# Substitutions in a nanobody against an actinomycete metal-binding domain protein

The surface covered by the binder consisted of a stretch of helix and the loops around it, offering exposed backbone, aromatic rings and scattered charges. It belonged to a mycothiol-dependent maleylpyruvate isomerase metal-binding domain-containing protein from Actinomycetes.

Target sequence: MASSVPELYGRIAGRFGELIHDCPQDRWEDPSPCPGWTARDVAAHVVSNHRRAVAGLDGSDYSAPGRGEDLARAWGAASGEVGAALRDPGKARALLGEEFGSLPFEEFVRRMACADTLIHGWDLARATGQDEALDPEAVAVATGILLPEDEDIRMPRAFGAKVPSARGADAQTRLLNFLGREV

Starting nanobody (VHH): EVQLVESGGRLVRTGGSLRLSCAASGFTFYTGSIGWFRQAPGKEREVVAAIITKNGYTWHADFVKGRFTISRDNAKNTVYLQMNSLKPEDTAVYYCAAADHPIPLYTKAYYRYWGQGTQVTVSS

Here is the predicted structure of the unmutated complex.
Amino acid sequence: MASSVPELYGRIAGRFGELIHDCPQDRWEDPSPCPGWTARDVAAHVVSNHRRAVAGLDGSDYSAPGRGEDLARAWGAASGEVGAALRDPGKARALLGEEFGSLPFEEFVRRMACADTLIHGWDLARATGQDEALDPEAVAVATGILLPEDEDIRMPRAFGAKVPSARGADAQTRLLNFLGREV
Amino acid sequence: EVQLVESGGRLVRTGGSLRLSCAASGFTFYTGSIGWFRQAPGKEREVVAAIITKNGYTWHADFVKGRFTISRDNAKNTVYLQMNSLKPEDTAVYYCAAADHPIPLYTKAYYRYWGQGTQVTVSS
Repeated sequence: MASSVPELYGRIAGRFGELIHDCPQDRWEDPSPCPGWTARDVAAHVVSNHRRAVAGLDGSDYSAPGRGEDLARAWGAASGEVGAALRDPGKARALLGEEFGSLPFEEFVRRMACADTLIHGWDLARATGQDEALDPEAVAVATGILLPEDEDIRMPRAFGAKVPSARGADAQTRLLNFLGREV
Repeated sequence: EVQLVESGGRLVRTGGSLRLSCAASGFTFYTGSIGWFRQAPGKEREVVAAIITKNGYTWHADFVKGRFTISRDNAKNTVYLQMNSLKPEDTAVYYCAAADHPIPLYTKAYYRYWGQGTQVTVSS
């Protein structure tokens, strides 16, 4: 419990931004670990999720990044808005609607960052040949969030059944296997 | 404005077949994800099958595998659900739903656009 939500989010989002910035231009259409998704699809999904979260604060509409939209700029804007909202006490404590689990914005972002953005950072890194190491604190937080909700994840499995972990697998590999990724 | 129009729902006998259609407009169909959901009376809406339209990647719920097949016709901006070996428990309102980009196909929360539904009734 060392990092605050804004600190944890900032590290996760910062790394995701690096992955977008450093992605070789000819790798954006490469397949990703998410079945049917390219590297570009992974990034667009994460941007869209951030836009959705911010829209949830005031009930406004949002859209996924357009086909020709600059993903680096879109990410900077979306992650900047989330970061700013986390630092605004009124917004951070605001209760989101039922479609967000009726959670305070800050808690929703904590779950989104650790259960979606962090893991999709791994997907993007794998798809584009970049460094796959995840922040160990973020991995521990993600593990702690997901274990108590195991049944919810199981019944509508995001990317399939758990993958068995090899003996001696590290914490990152065990989390990814739990989420249906082969490492 | 995004519009999804389902058609093809009707009464059929157990063991029969039916094809549903979902005509989509108002967004780029090629980059979308389209799914079929169903809702029986007193039950929650559940995903049946879904497709990423640009590459044809499909997903089918286990309870319909081998019986239902989702497909697309990108020239007509239309997605189909071929339903074979129908059972009374398949009776439901069937909804077409869409997102304007690839999404986790079985997660209802990511589908932003919904049609009005078409009734399928399977009699004994």

Numbering runs sequentially along each chain rather than by an antibody scheme. All structures and outcomes were computed, and none was confirmed by experiment.

Of the nanobody's three binding loops, CDR2 initially lay against the target's Pro35, Gly36 and Asp41. CDR3 crossed the target helix at His45 and reached the loops carrying Tyr62 and Ala158, while CDR1 made little contact.

## Round 1: T31V

The prediction for T31V, in summary, was a setback. In CDR1, Thr31 had only grazed the target's Arg67. Valine replaced its hydroxyl with a methyl, and the variant could not be placed reliably. So faint a contact offered little explanation, and the starting sequence remained the working design.

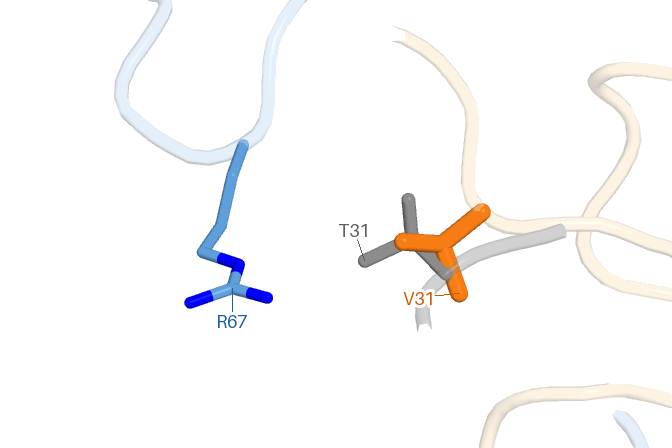
T31V laid onto the earlier pose near Arg67, with the old side chain gray, the new one orange and target residues blue. These views use one predicted model apiece and draw its polar contacts as dashes; only those that persist from model to model count as bonds in the text.

## Round 2: P102L and Y106V

Frankly, the P102L and Y106V variant looked like a step backward in the prediction. In CDR3, Pro102 had rested on the target's Asp41, while Tyr106 lay along target residues Pro156 to Ala158 and hydrogen-bonded to the Ala158 backbone. No dependable pose emerged. Valine probably lacked tyrosine's reach, although the leucine may also have contributed.

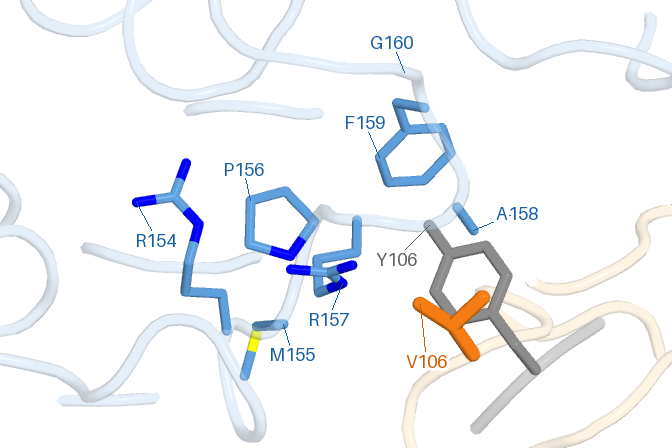
Y106V beside the target loop from Arg154 to Gly160.

## Round 3: Y57W and P104V

Assuming the binder acquired Y57W and P104V, the complex was expected to be far less stable. Tyr57 in CDR2 had covered the target's Pro35 and Gly36, and Pro104 in CDR3 had met its Trp37 and His45. The variant's position was uncertain. Tryptophan's bulk or the loss of proline's backbone constraint could have been responsible.

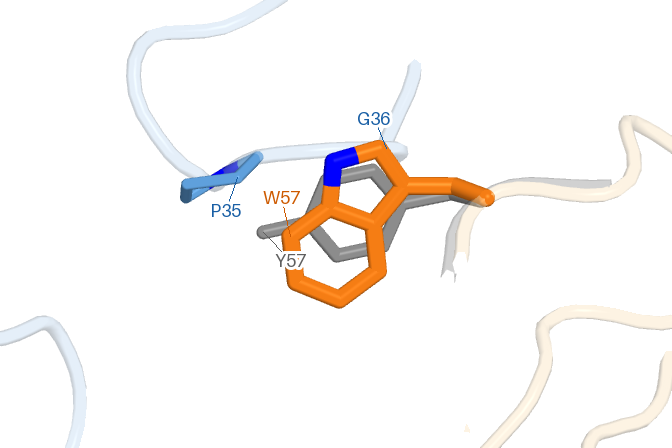
Y57W laid onto the earlier pose, with target Pro35 and Gly36.

## Round 4: I103W and P104N

I103W and P104N gave a predicted binder much poorer than the working design. Ile103 had only brushed the target's Trp37, against which Pro104 packed, and the new contacts could not be assigned with confidence. A large indole may have crowded CDR3, or polar asparagine may have suited the aromatic surface less than proline did.

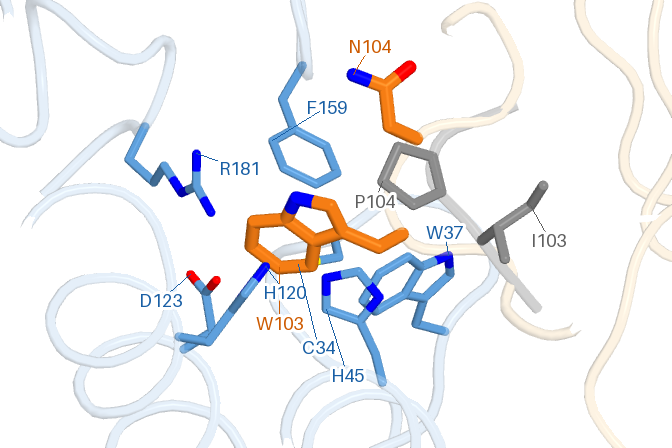
I103W and P104N laid onto the earlier pose, near target Trp37, His45 and Phe159.

## Round 5: K54E and R112Y

After K54E and R112Y, predicted affinity was far lower. Lys54 in CDR2 had formed a salt bridge with the target's Asp41. Arg112 in CDR3 had formed another with its Asp61, besides packing and hydrogen bonding at its Tyr62. No trustworthy pose resulted, plausibly because both positive charges were gone and glutamate would repel Asp41. The working design was still the starting sequence.

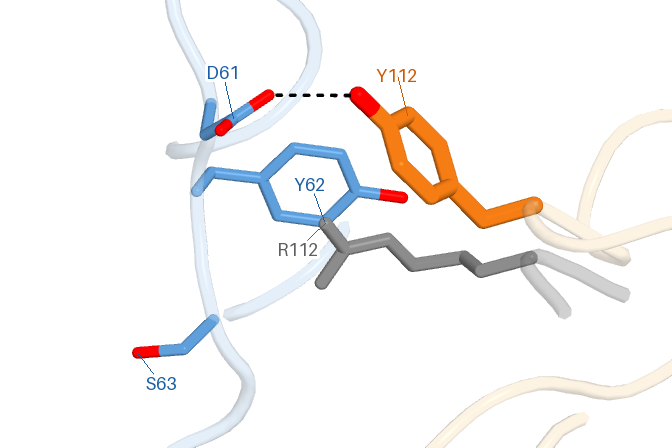
R112Y beside target Asp61, Tyr62 and Ser63.

## Round 6: Y110E

With Y110E, modelled binding came out much stronger than for the working design. Tyr110 in CDR3 had leaned on the target's His45, whereas glutamate only skimmed His45 and Asn49. Elsewhere, the binder's Pro104 gained packing against the target's Pro156. These contacts hardly explained so large a gain, though a smaller, charged side chain may have suited this polar spot. Y110E was carried forward.

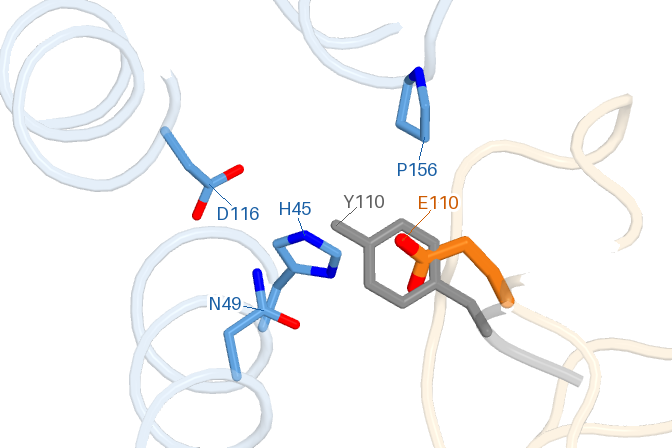
Y110E among target His45, Asn49, Asp116 and Pro156.

## Round 7: T28D and T107I

The computed verdict on T28D and T107I was a large improvement. Thr28 in CDR1 had lacked a steady partner, but aspartate formed a salt bridge with the target's Arg67. In CDR3, Thr107 had packed against the target's Pro156, while isoleucine lightly touched Arg154 to Pro156. The binder's His101 gained a hydrogen bond to target His45, and its Pro104 lost the Pro156 contact. The new charge pair was an attractive explanation, but neither substitution was tested alone. Both entered the working design.

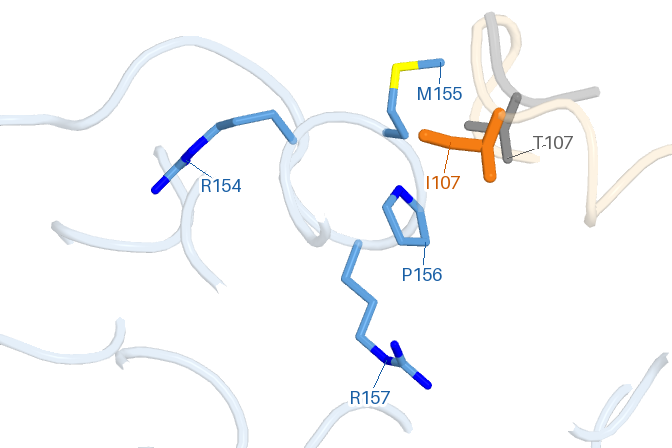
T107I beside target Arg154, Met155, Pro156 and Arg157.

## Round 8: P102V and I103V

The P102V and I103V variant looked like an improvement in the prediction. In the working design, Pro102 had packed against the target's Trp37 and Asp41 and made a backbone hydrogen bond to its His45. Valine kept the packing without that bond. Val103, like isoleucine before it, only grazed Trp37 and His45. The contacts left the gain unexplained, and both valines were kept.

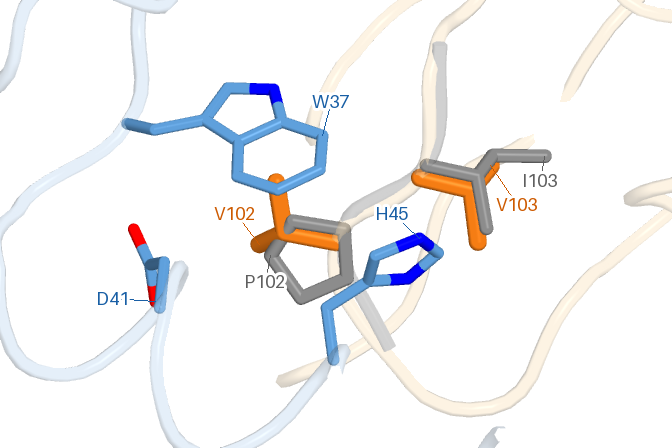
P102V and I103V near target Trp37, Asp41 and His45.

## Round 9: Y57V and P104E

Given Y57V and P104E, the complex was expected to be much less stable. Val57 still met the target's Gly36 but no longer reached Pro35. Glu104 lay against the target's Trp37, as proline had. Reduced coverage, a charge beside the indole or a looser CDR3 could each have mattered. Neither substitution was kept.

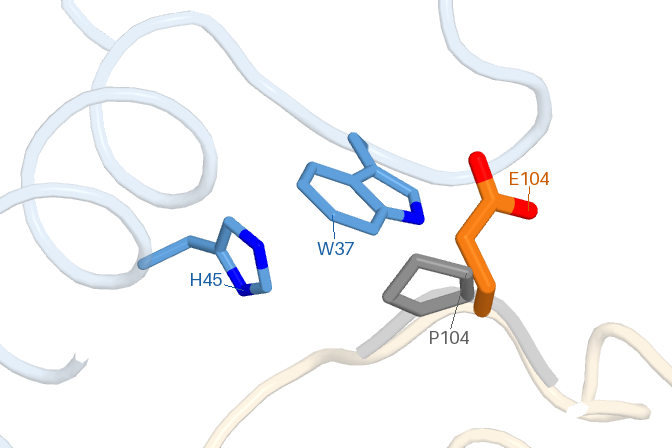
P104E beside target Trp37 and His45.

## Round 10: Y57D and D100N

Y57D and D100N made for a far poorer predicted binder than the working design. Asp57 kept only a glancing contact with the target's Gly36, giving up tyrosine's packing. In CDR3, Asp100 had packed against the target's Ala64 and hydrogen-bonded to its backbone, and asparagine moved both interactions to Tyr62.

The pose also shifted. The binder's Tyr30, Thr31 and Trp59 gained packing on target Gly66, Ala64 and Ala158, respectively, but its Asp28 and Thr31 let go of Arg67, and its His101 left Ala64. The new contacts apparently did not compensate, and the pair was dropped.

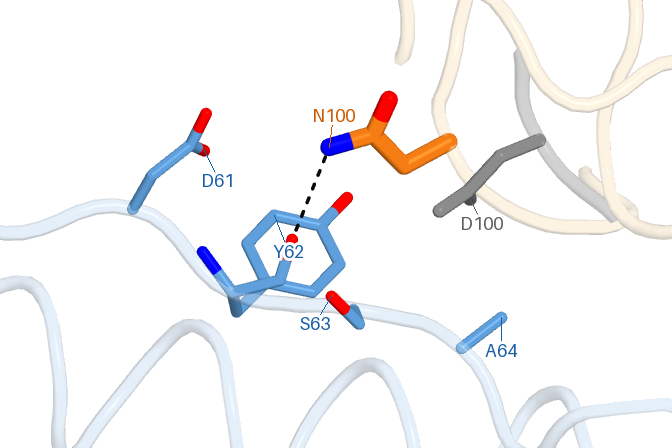
D100N beside the target loop from Asp61 to Ala64.

## Round 11: R112F

After R112F, computed affinity was lower. Phenylalanine preserved packing against the target's Tyr62 but lost the salt bridge to Asp61 and the hydrogen bond to the Tyr62 backbone. This single substitution suggested that packing alone could not replace arginine's charged, hydrogen-donating tip. Arg112 stayed.

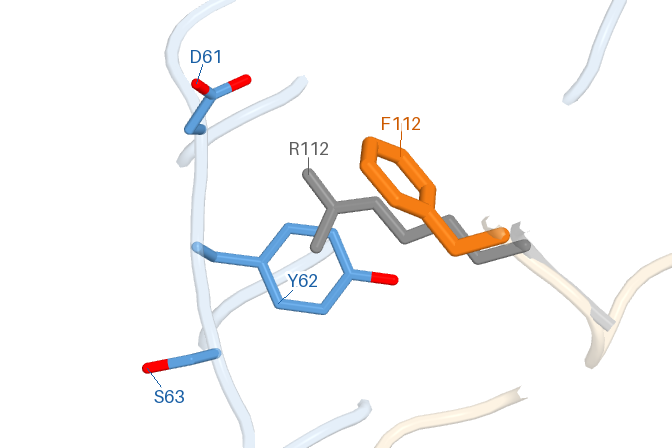
R112F beside target Asp61, Tyr62 and Ser63.

## Round 12: D100S and H101T

With D100S and H101T, modelled binding came out far weaker than for the working design. Ser100 scarcely reached the target's Ala64 and lost the hydrogen bond to its backbone. His101 had hydrogen-bonded to target His45 and packed against His45, Ser48 and Ala64, whereas threonine retained only Ala64. The smaller side chains probably could not span helix and loop, and neither was kept.

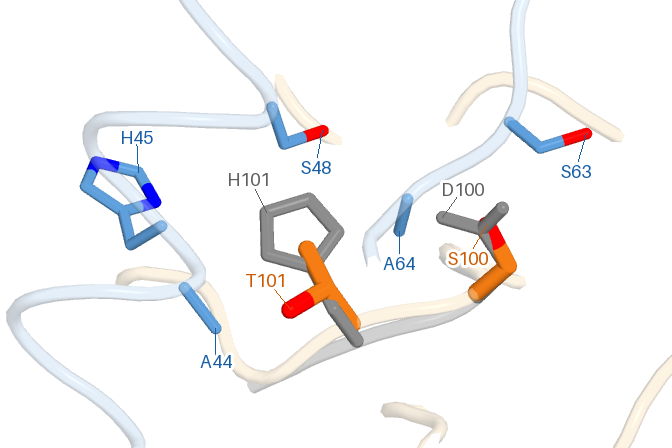
D100S and H101T near target His45, Ser48 and Ala64.

## Round 13: Y57L and H101L

In sum, Y57L and H101L were a predicted setback. Leu57 held the target's Pro35 but lost Gly36. Leu101 still packed against the target's His45 and Ala64, without the hydrogen bond or the Ser48 contact, and the binder's Asp100 lost its packing on Ala64. Leucine seemed an incomplete stand-in for one ring or both, so the working design was unchanged.

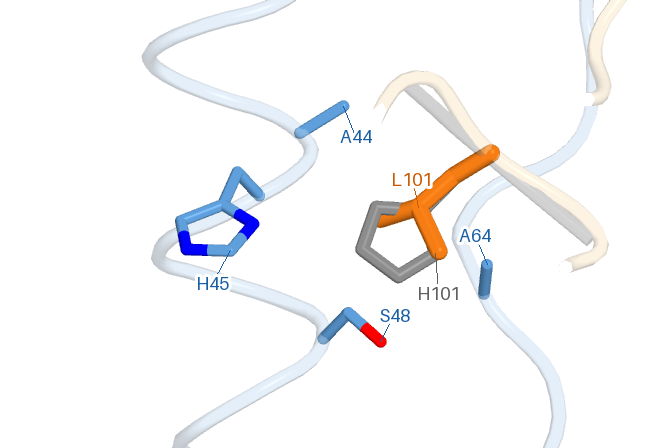
H101L among target Ala44, His45, Ser48 and Ala64.

## Round 14: T31N and N55S

The T31N and N55S variant looked like a step backward when modelled. Thr31 by now packed against the target's Arg67, which asparagine merely brushed. In CDR2, Ser55 lost the hydrogen bond from Asn55 to the target's Gly36 backbone, perhaps for lack of reach. The binder's Val102 gained a backbone hydrogen bond to target His45, while its Tyr106 lost the bond to target Ala158. Both substitutions were discarded.

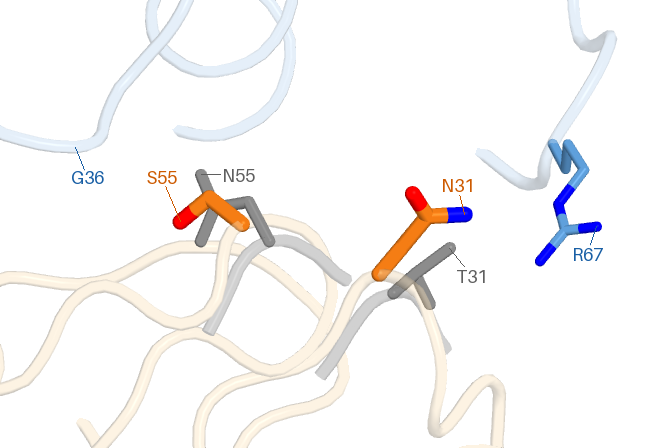
T31N and N55S with target Arg67 and Gly36.

## Round 15: Y30K and V102I

If the binder took on Y30K and V102I, the complex was predicted to be far less stable. Tyr30 in CDR1 had rested on the target's Arg67, but lysine found no lasting contact, possibly because like charges repelled. Ile102 kept valine's contacts with target Trp37 and Asp41, although the binder's Asp100 stopped packing on Ala64. Either substitution could have contributed, and neither was kept.

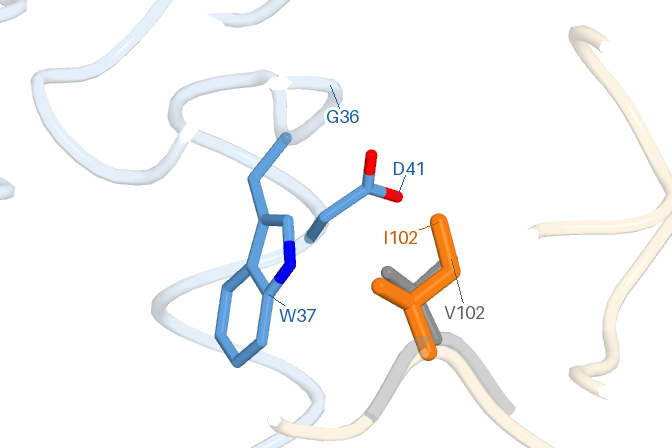
V102I beside target Gly36, Trp37 and Asp41.

## The best design overall

The working design from round 8 ranked best, carrying T28D, P102V, I103V, T107I and Y110E. It was predicted to bind far better than the start, with a confidently modelled interface.

Final sequence: EVQLVESGGRLVRTGGSLRLSCAASGFDFYTGSIGWFRQAPGKEREVVAAIITKNGYTWHADFVKGRFTISRDNAKNTVYLQMNSLKPEDTAVYYCAAADHVVPLYIKAEYRYWGQGTQVTVSS

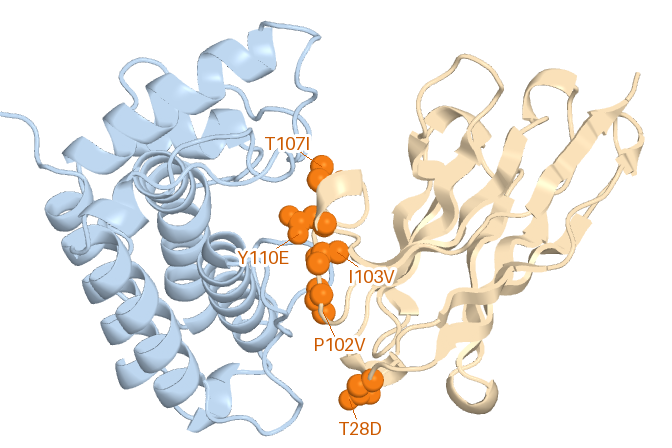
The final complex, with the target pale blue, the binder pale orange and side chains that differ from the start as orange spheres.

## What this target wanted from a binder

The predictions favored complementary charges, with the binder's Asp28, Lys54 and Arg112 facing the target's Arg67, Asp41 and Asp61, respectively. The binder's Tyr30 and Thr31 added uncharged packing around Arg67.

Over the target's Pro35 and Gly36, the favored CDR2 combined nonpolar Ile52, hydrogen-bonding Asn55 and the ring of Tyr57. In CDR3, polar Asp100 and His101 bonded to target Ala64 and His45, compact Val102 and Pro104 met target Trp37, and Tyr106 and Ile107 covered target Ala158. At binder position 110, glutamate was strongly preferred to tyrosine despite its lighter contact.

The predictions argued against replacing Arg112 with an aromatic residue. They also disfavored every variant that altered the binder's Thr31, Tyr57, Asp100, His101 or Pro104, or that placed a like charge opposite target Asp41 or Arg67. Most of those substitutions came in pairs, so their individual costs remained uncertain.